The starting design is a 121-residue nanobody, and modelling finds no reliable way to seat it on its target, a bacterial HNH domain-containing protein. All the structures and changes in binding described here are predicted by computer, and none has been measured.

Target sequence: MANSWGIPKHIEDAVLERNLCCVYCGKKFGTERANKKSWEHIINDIRITTLSNIALCCVGCNASKGNKDLATWLHSENARKRGVTTETIADVIKVALDS

Starting nanobody: QWQLVESGGGLVQAGGSLRLSCTASGRGGRIIADGWYRQTAGNEREWVAFIFNTGEAHYADSVKGRFTISRDNAKNTVYLQMNSLKPEDTAVYYCAREVRNFERNKYDVYWGQGTPVTVSS

The two are predicted to dock like this:
Amino acid sequence: MANSWGIPKHIEDAVLERNLCCVYCGKKFGTERANKKSWEHIINDIRITTLSNIALCCVGCNASKGNKDLATWLHSENARKRGVTTETIADVIKVALDS
Amino acid sequence: QWQLVESGGGLVQAGGSLRLSCTASGRGGRIIADGWYRQTAGNEREWVAFIFNTGEAHYADSVKGRFTISRDNAKNTVYLQMNSLKPEDTAVYYCAREVRNFERNKYDVYWGQGTPVTVSS
């Protein structure tokens, strides 16, 4: 059974255990607005619900990236302002950049 | 397209070890990651372990420290080493391969048929 974002249960469970921190800025998730988690489709297509394309990022990074190209956004001033660097991104993002 | 075949399942006593293999054949796209899942009757499939093409591995909390996922690229085989097995680990184990399809700008997922594992007390 998929959640309201169309993500299958087994993918949702795996990602919740894998991504305890924002995959972009590296900040730990919590209950405050600034560090709340949100679902991320790395290729911005809701039909792609694989472990390689689904991740958790903070609401702020999600909004900053929007539907921009991943590599373009990661090198942008907006990403830099959020503290997103090659040192902060999670493995799932590194794999996506290499592919 | 890929075909995946699991092997190595069987009956084992609690506290024992078992090594599952997932041999892939075929071609197409770029292999991004491989994983292991398990399923008991009447329940949804549960994620167990996942390994990226970079070699980075991730595990469900229920198996951390007991299970190890690895890959042998020369044999096109993914392994799940299961140590300190518990009756709760009893399930049918499936491997899955995530592949990037550049022509469709999509990911494809290929599944094996499953290999049953029974852990008796």
């Amino acid at each position: 059974m998929a959640n309201s974002w169309g993500i299958p249960k087994h993918i949702e469970d795996a990602v919740l255990e894998r991504n305890l921190c924002c995959v972009y800025c590296g900040k730990k998730f919590g209950t405050e607005r600034a560090n709340k988690k949100s679902w991320e489709h790395i290729i911005n297509d809701i039909r792609i619900t694989t472990l390689s394309n689904i991740a958790l990022c903070c609401v702020g990074c999600n909004a900053s990236k929007g539907n921009k190209d991943l590599a373009t956004w990661l090198h942008s001033e907006n990403a830099r302002k959020r503290g997103v660097t090659t040192e902060t991104i999670a493995d799932v993002i590194k794999v996506a950049l290499d592919s | 397209q890929w075909q995946l075949v699991e092997s190595g399942g069987g009956l084992v006593q609690a506290g024992g070890s078992l090594r599952l293999s997932c041999t892939a054949s075929g071609r197409g796209g770029r292999i991004i990651a491989d994983g292991w899942y398990r399923q008991t009757a009447g329940n949804e499939r549960e994620w167990v372990a996942f390994i990226f093409n970079t070699g980075e591995a991730h595990y469900a909390d229920s198996v951390k420290g007991r299970f190890t996922i690895s890959r042998d690229n020369a044999k096109n085989t993914v392994y799940l080493q299961m140590n300190s097995l518990k009756p709760e680990d009893t399930a049918v184990y499936y491997c899955a391969r995530e592949v990037r399809n550049f022509e469709r700008n999509k990911y494809d997922v290929y599944w094996g048929q499953g290999t049953p594992v029974t852990v008796s007390s």

Residues are numbered sequentially along each chain, without an antibody numbering scheme. Each step makes one mutation in the parent sequence, meaning the best nanobody so far.

## Step 1: F102D

Binder Phe102 lies in CDR3, the third binding loop, and has no dependable contacts. What happens when its aromatic ring gives way to a small, negatively charged aspartate?

Result: Computed binding stays about level, and the parent sequence is retained. The nanobody still has no settled position, so there are no contacts to interpret.

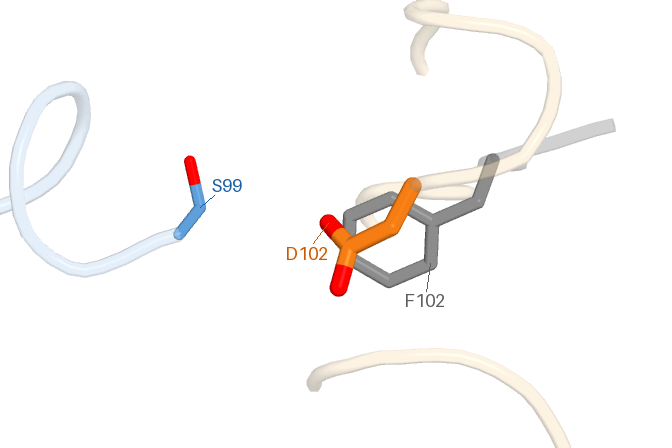
F102D is shown near target Ser99, with the old side chain gray, the new one orange and the target blue. Here and below, any dashes link polar atoms that lie close in one sampled model; a bond that most other predictions lack is treated as absent in the text.

## Step 2: H58R

The partners of binder His58, in CDR2, are likewise unknown. How does a longer, positively charged arginine fare there?

Result: The variant underperforms in silico and is dropped. With neither version reliably placed on the target, the structures cannot say why.

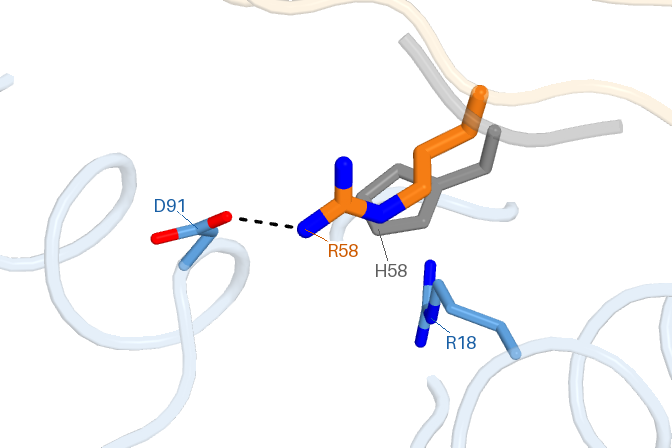
H58R is shown with target Arg18 and Asp91.

## Step 3: E98L

Binder Glu98 is an acidic CDR3 residue with no assignable contacts. What does an uncharged, hydrophobic leucine do in its place?

Result: The modelled interaction gets weaker, so glutamate stays. Placement remains uncertain, though the loss hints that the carboxylate is useful.

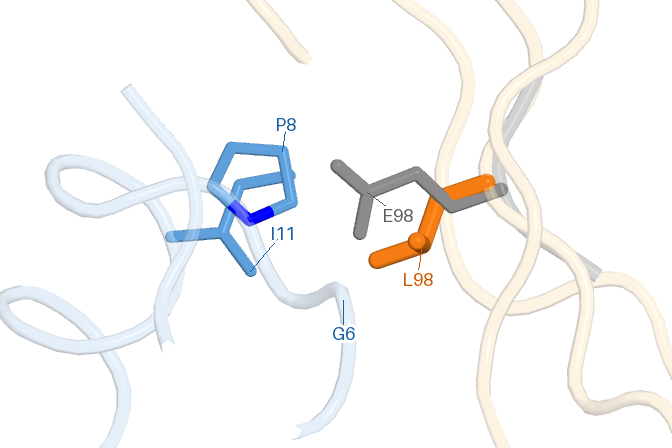
E98L is shown near target Gly6, Pro8 and Ile11, with the old binder laid onto the new pose.

## Step 4: Y107I

Binder Tyr107, also in CDR3, has no established partner. What follows from exchanging its ring and hydroxyl for a compact, branched isoleucine?

Result: Computed binding goes up, and Y107I enters the parent sequence. The nanobody now takes a defined position, with Ile107 nestled against target Ile43, Ile48, Thr50 and Asn53. An aliphatic side chain probably fits beside the two target isoleucines better than the bulkier tyrosine does.

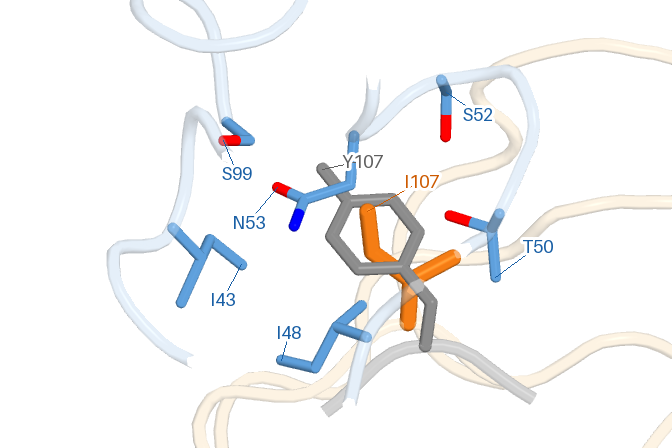
Y107I is shown among target Ile43, Ile48, Thr50, Ser52, Asn53 and Ser99.

## Step 5: F50I

In CDR2, binder Phe50 rests against target Leu51. How does isoleucine, still hydrophobic but without a ring, compare?

Result: It underperforms the parent sequence in silico and is discarded. The model no longer places the nanobody with confidence, suggesting that a flat ring suits this spot better than a branched chain.

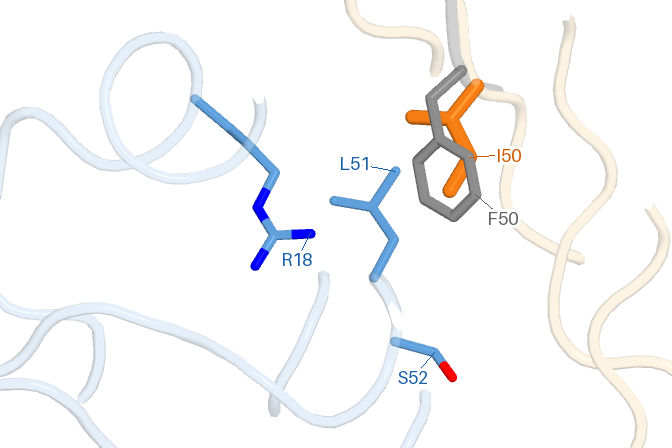
F50I is shown with target Arg18, Leu51 and Ser52.

## Step 6: F50W

Tryptophan offers target Leu51 a larger ring system than binder Phe50 does. Does the extra size matter?

Result: The modelled interaction is about as strong as before, and Phe50 stays. Trp50 keeps the Leu51 contact, while binder Glu44 now meets target Lys9 and binder Phe52 meets target Asp91. There appears to be room for a larger ring, but the added contacts bring no clear benefit.

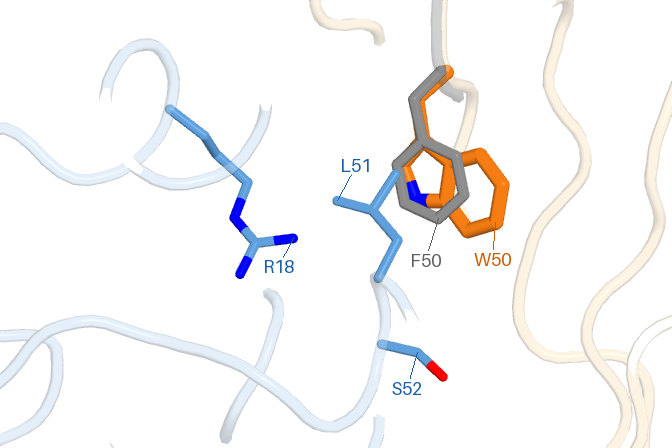
F50W is shown with target Arg18, Leu51 and Ser52.

## Step 7: R100K

Binder Arg100, in CDR3, lies against target Ile43 and Ser99. What changes with lysine, which carries the same charge on a smaller tip?

Result: Computed binding hardly moves, and the mutation is not kept. Lys100 touches Ile43 alone, so this residue's contact with Ser99 probably contributes little.

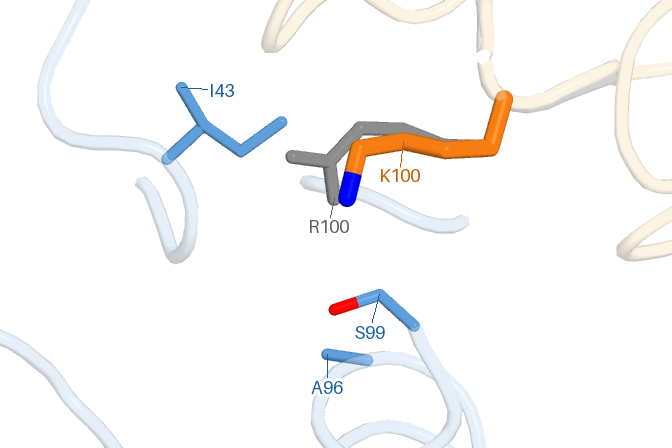
R100K is shown beside target Ile43, Ala96 and Ser99.

## Step 8: I107S

Binder Ile107 contacts target Ile43, Ile48, Thr50 and Asn53, a mix of hydrophobic and polar residues. How does a small, polar serine do among them?

Result: The modelled interaction gets much weaker, and isoleucine is retained. The variant has no dependable binding position, probably because serine is too small and polar to cover the target's two isoleucines.

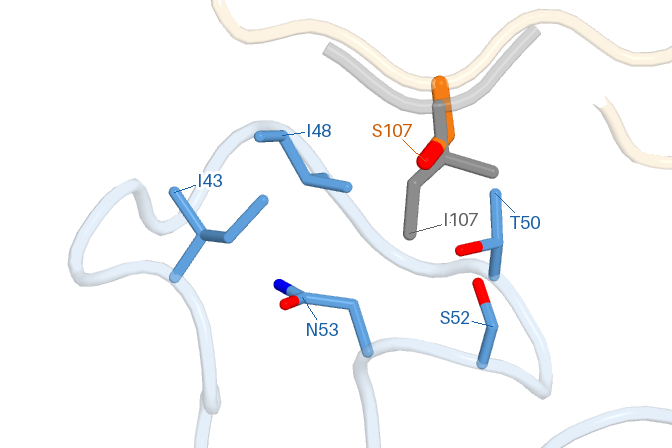
I107S is shown among target Ile43, Ile48, Thr50, Ser52 and Asn53.

## Step 9: E98W

In the parent sequence, binder Glu98 sits against target Thr50 and Leu51. It forms hydrogen bonds to the target backbone at Leu51 and Ser52 and to the Ser52 side chain. What is the effect of tryptophan here?

Result: Computed binding goes down sharply, and Glu98 stays. The nanobody loses its defined placement. Neither tryptophan nor the leucine of step 3 can accept hydrogen bonds as a carboxylate does, which may explain both losses.

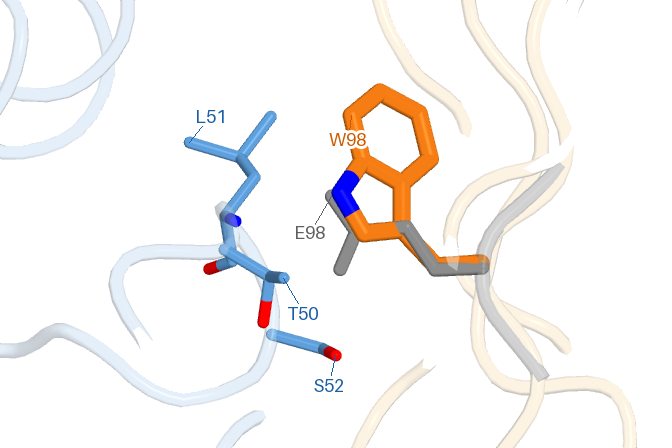
E98W is shown with target Thr50, Leu51 and Ser52, with the variant laid onto the earlier design's pose.

## Step 10: N105G

Binder Asn105, in CDR3, only grazes target Ile43 and Ile48. What happens when glycine removes the side chain altogether?

Result: The two versions perform alike in silico, so the parent sequence stands. Gly105 stays at the fringe of the same residues, and binder Arg30 loses a hydrogen bond to the backbone of target Asp98. The asparagine side chain seems dispensable.

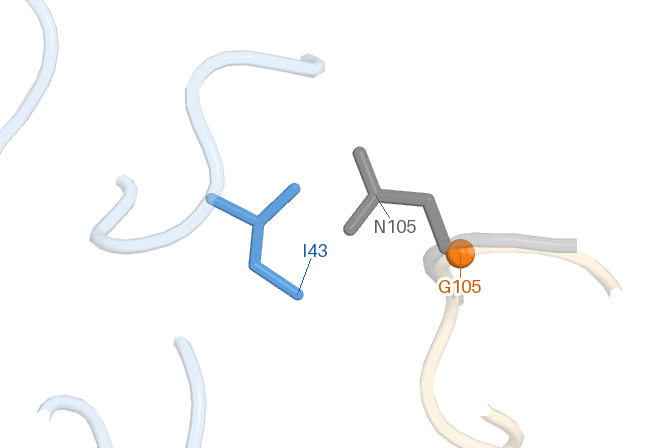
N105G is shown near target Ile43.

## Step 11: F52Y

Binder Phe52, in CDR2, presses against target Arg18, Val92 and Val95. What does adding a hydroxyl to its ring do?

Result: Computed binding is essentially unchanged, and phenylalanine remains. Tyr52 forms a hydrogen bond to target Arg18 and touches Asp91 and Val92, but no longer Val95. The polar gain may be offset by lost hydrophobic contact.

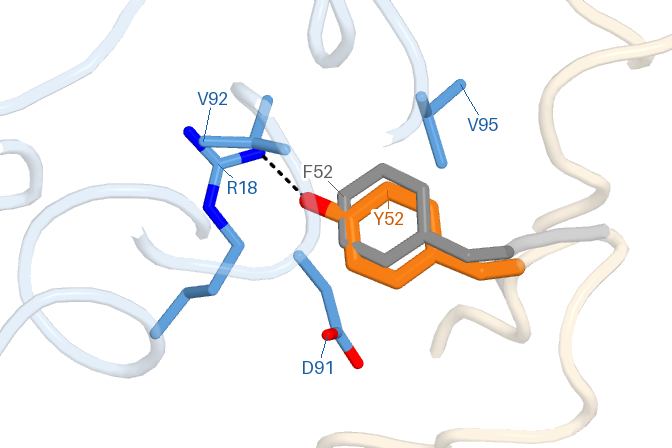
F52Y is shown with target Arg18, Asp91, Val92 and Val95.

## Step 12: I32L

In CDR1, binder Ile32 touches target Ser52 and Val95. Leucine is the same size but branches farther from the backbone. Does that make a difference?

Result: The modelled interaction gets stronger, and I32L is carried forward. Leu32 keeps both partners, and binder Asn53 now also reaches target Val95. The new shape may let CDR1 and CDR2 settle more closely around that valine.

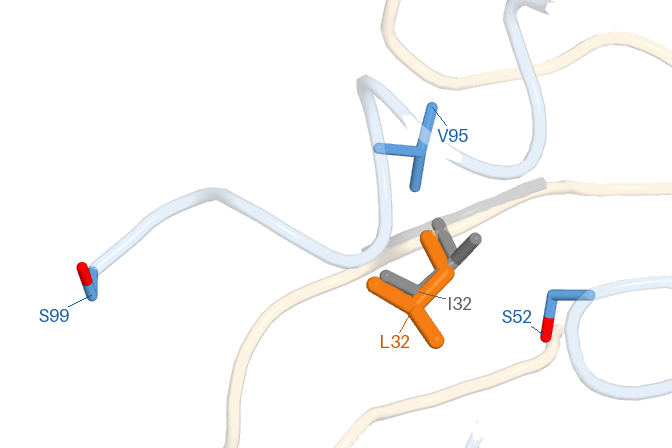
I32L is shown with target Ser52, Val95 and Ser99.

## Step 13: F50H

Binder Phe50 still leans on target Leu51. How does the smaller, more polar ring of histidine compare?

Result: This variant outperforms in silico and becomes the parent sequence. His50 keeps the Leu51 contact, and binder Thr54 gains one with target Asp91. Meanwhile, binder Glu98 loses a hydrogen bond to target Thr50, and binder Lys106 parts from target Ile48. Histidine preserves the flat shape that isoleucine lacked, but the contacts do not clearly explain its edge over the larger rings.

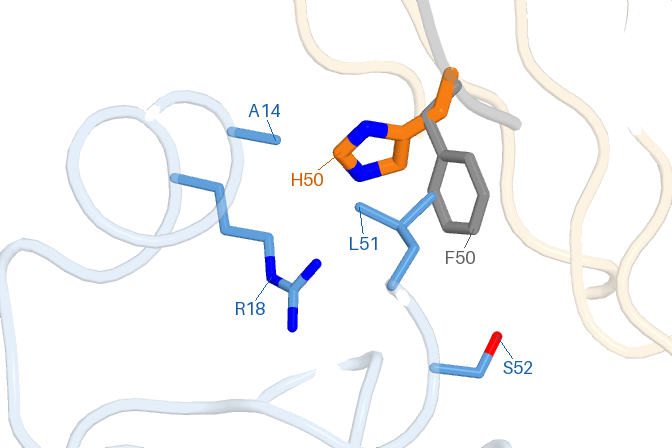
F50H is shown with target Ala14, Arg18, Leu51 and Ser52.

## Step 14: F102L

Binder Phe102 now lies against Ser99, the last residue of the target sequence. What comes of replacing it with leucine?

Result: Computed binding holds steady, and the mutation is left out. Leu102 makes no consistent contact with the target, which suggests that the ring adds little.

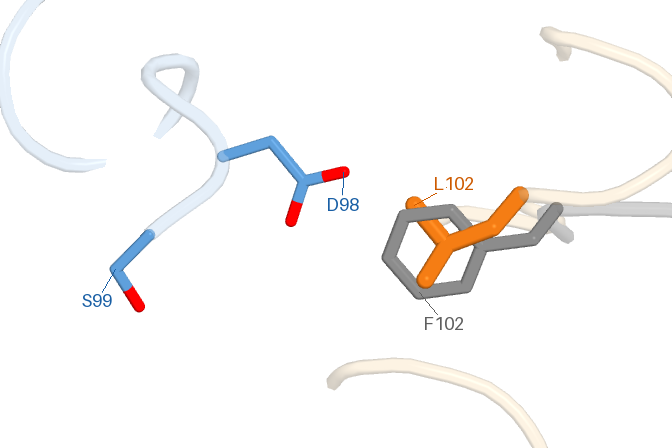
F102L is shown near target Asp98 and Ser99.

## Step 15: Y59M

Binder Tyr59, in CDR2, just brushes target Glu17. How does a flexible methionine behave there?

Result: It roughly matches the parent sequence in silico and is not adopted. Met59 remains peripheral. Target Glu17 loses its salt bridge with binder Lys64 but gains contact with binder Asp61, including a hydrogen bond to that residue's backbone, and these shifts may cancel.

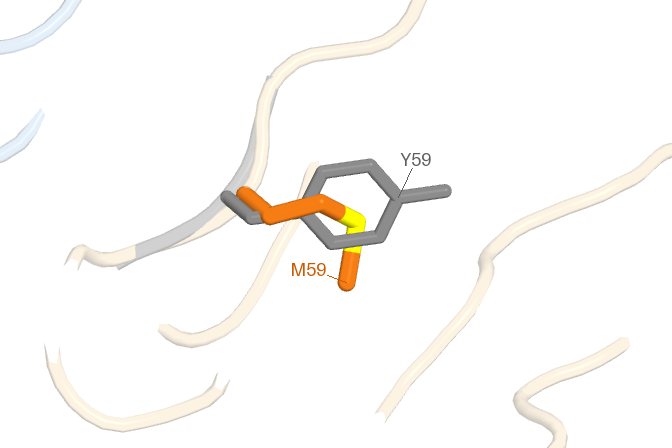
Y59M is shown with no target residue close enough to draw.

## Step 16: Y59R

The one target residue that binder Tyr59 skims, Glu17, is acidic. What does a positively charged arginine do at this position?

Result: The modelled interaction is no stronger or weaker to speak of, so tyrosine stays. Arg59 makes only glancing contact and forms no salt bridge, probably because it is poorly placed to reach the carboxylate.

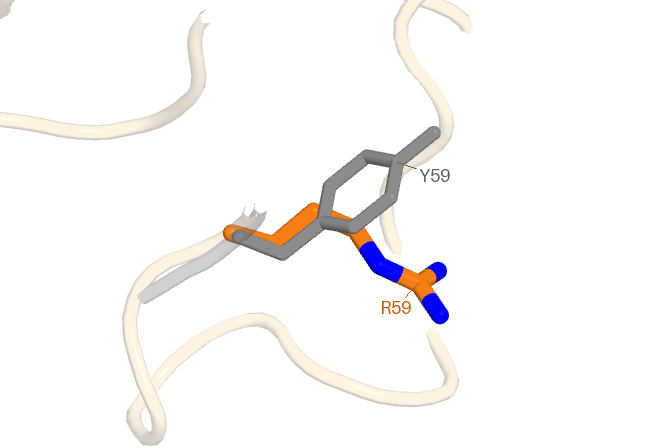
Y59R is shown, with no target residue within drawing range.

## Step 17: F102Y

Binder Phe102 contacts only target Ser99. What if it keeps its ring and gains a hydroxyl?

Result: There is no clear change in computed binding, and the parent sequence is kept. Tyr102 lightly touches target Asp98, and binder Arg30 gains a hydrogen bond to the backbone of target Val95. As with aspartate and leucine, the outcome points to a tolerant position.

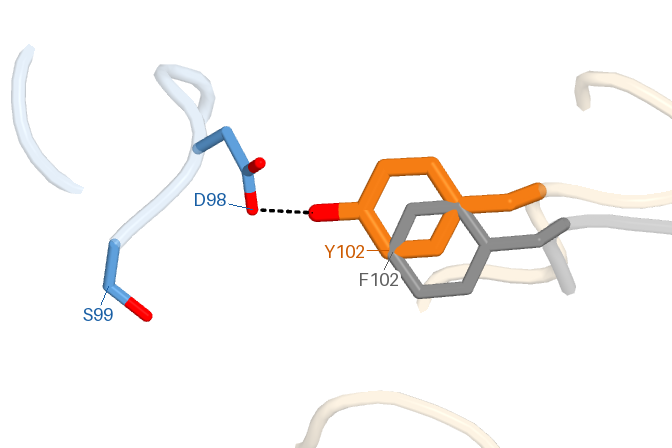
F102Y is shown near target Asp98 and Ser99.

## Step 18: F52Y

Binder Phe52 still contacts target Arg18, Val92 and Val95, and the parent sequence has acquired I32L/F50H since step 11. How does tyrosine fare in this setting?

Result: Computed binding goes down steeply, and Phe52 is retained. Tyr52 keeps all three partners, forms a hydrogen bond to Arg18 and also touches target Asp91. However, binder Thr54 loses its hydrogen bond and packing with Asp91, and target Glu17 trades its salt bridge with binder Lys64 for a hydrogen bond to the backbone of binder Asp61. The hydroxyl may displace Thr54 from packing that arose only in step 13, which would explain why it was tolerated earlier.

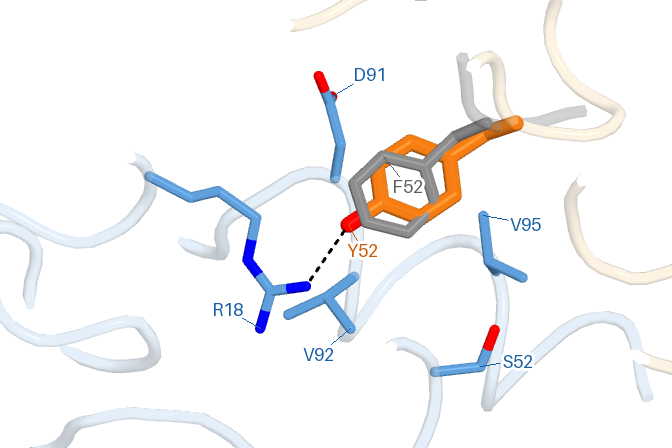
F52Y is shown with target Arg18, Ser52, Asp91, Val92 and Val95.

## Step 19: R30I

Binder Arg30, in CDR1, lies along target Asp98 and forms a hydrogen bond to its backbone. What happens with a shorter, nonpolar isoleucine?

Result: Performance in silico is about the same, and arginine stays. Ile30 touches target Ser99 instead. As in step 10, the hydrogen bond to Asp98 appears to matter little.

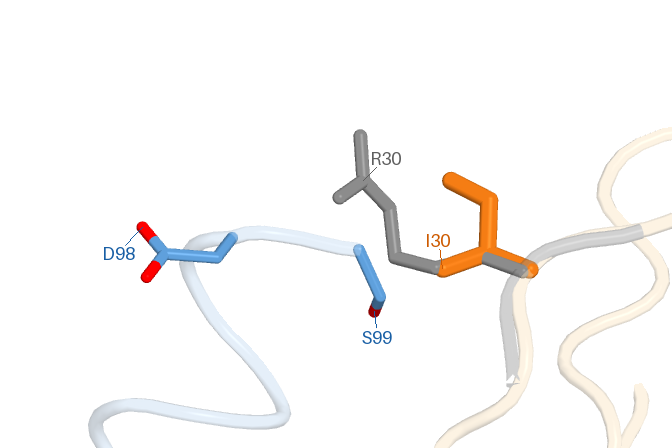
R30I is shown beside target Asp98 and Ser99.

## What the predictions favor

The best design overall carries I32L/F50H/Y107I and far outperforms the starting nanobody in silico, although its modelled interface is only moderately confident.

Final sequence: QWQLVESGGGLVQAGGSLRLSCTASGRGGRILADGWYRQTAGNEREWVAHIFNTGEAHYADSVKGRFTISRDNAKNTVYLQMNSLKPEDTAVYYCAREVRNFERNKIDVYWGQGTPVTVSS

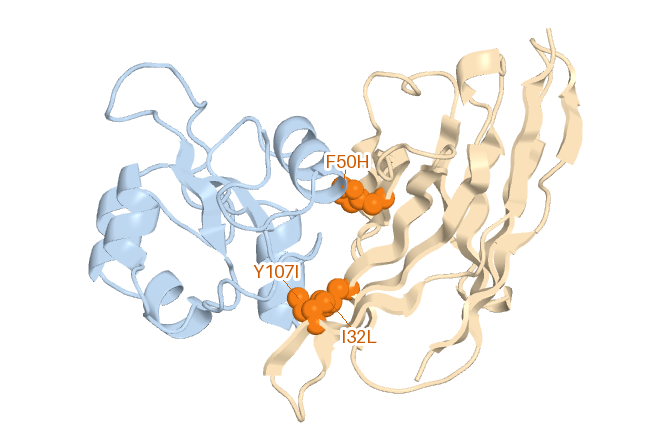
The whole final complex is shown with the target pale blue, the binder pale orange and the side chains of I32L/F50H/Y107I as orange spheres.

In CDR3, the predictions favor two anchors of different chemistry. Binder position 107 needs a compact hydrophobic side chain, here isoleucine, against target Ile43 and Ile48. Binder position 98 needs a hydrogen bond acceptor, here glutamate, for the target loop at Leu51 and Ser52. In the other binder loops, the models prefer a flat ring at 50 against target Leu51, with histidine the best of those tried, and leucine at 32 with phenylalanine at 52 around target Val95. The binder's framework also takes part, with Trp47 lying on the target helix from His10 to Glu17, though no step tests it.

The changes to avoid on the binder are serine or tyrosine at 107, hydrophobic replacements at 98, isoleucine at 50, and tyrosine at 52 once I32L/F50H is present. Arginine at 58 is also disfavored, though it is tested only in the starting design. Binder positions 30, 59, 100, 102 and 105 accept the mutations tried with little change in predicted binding.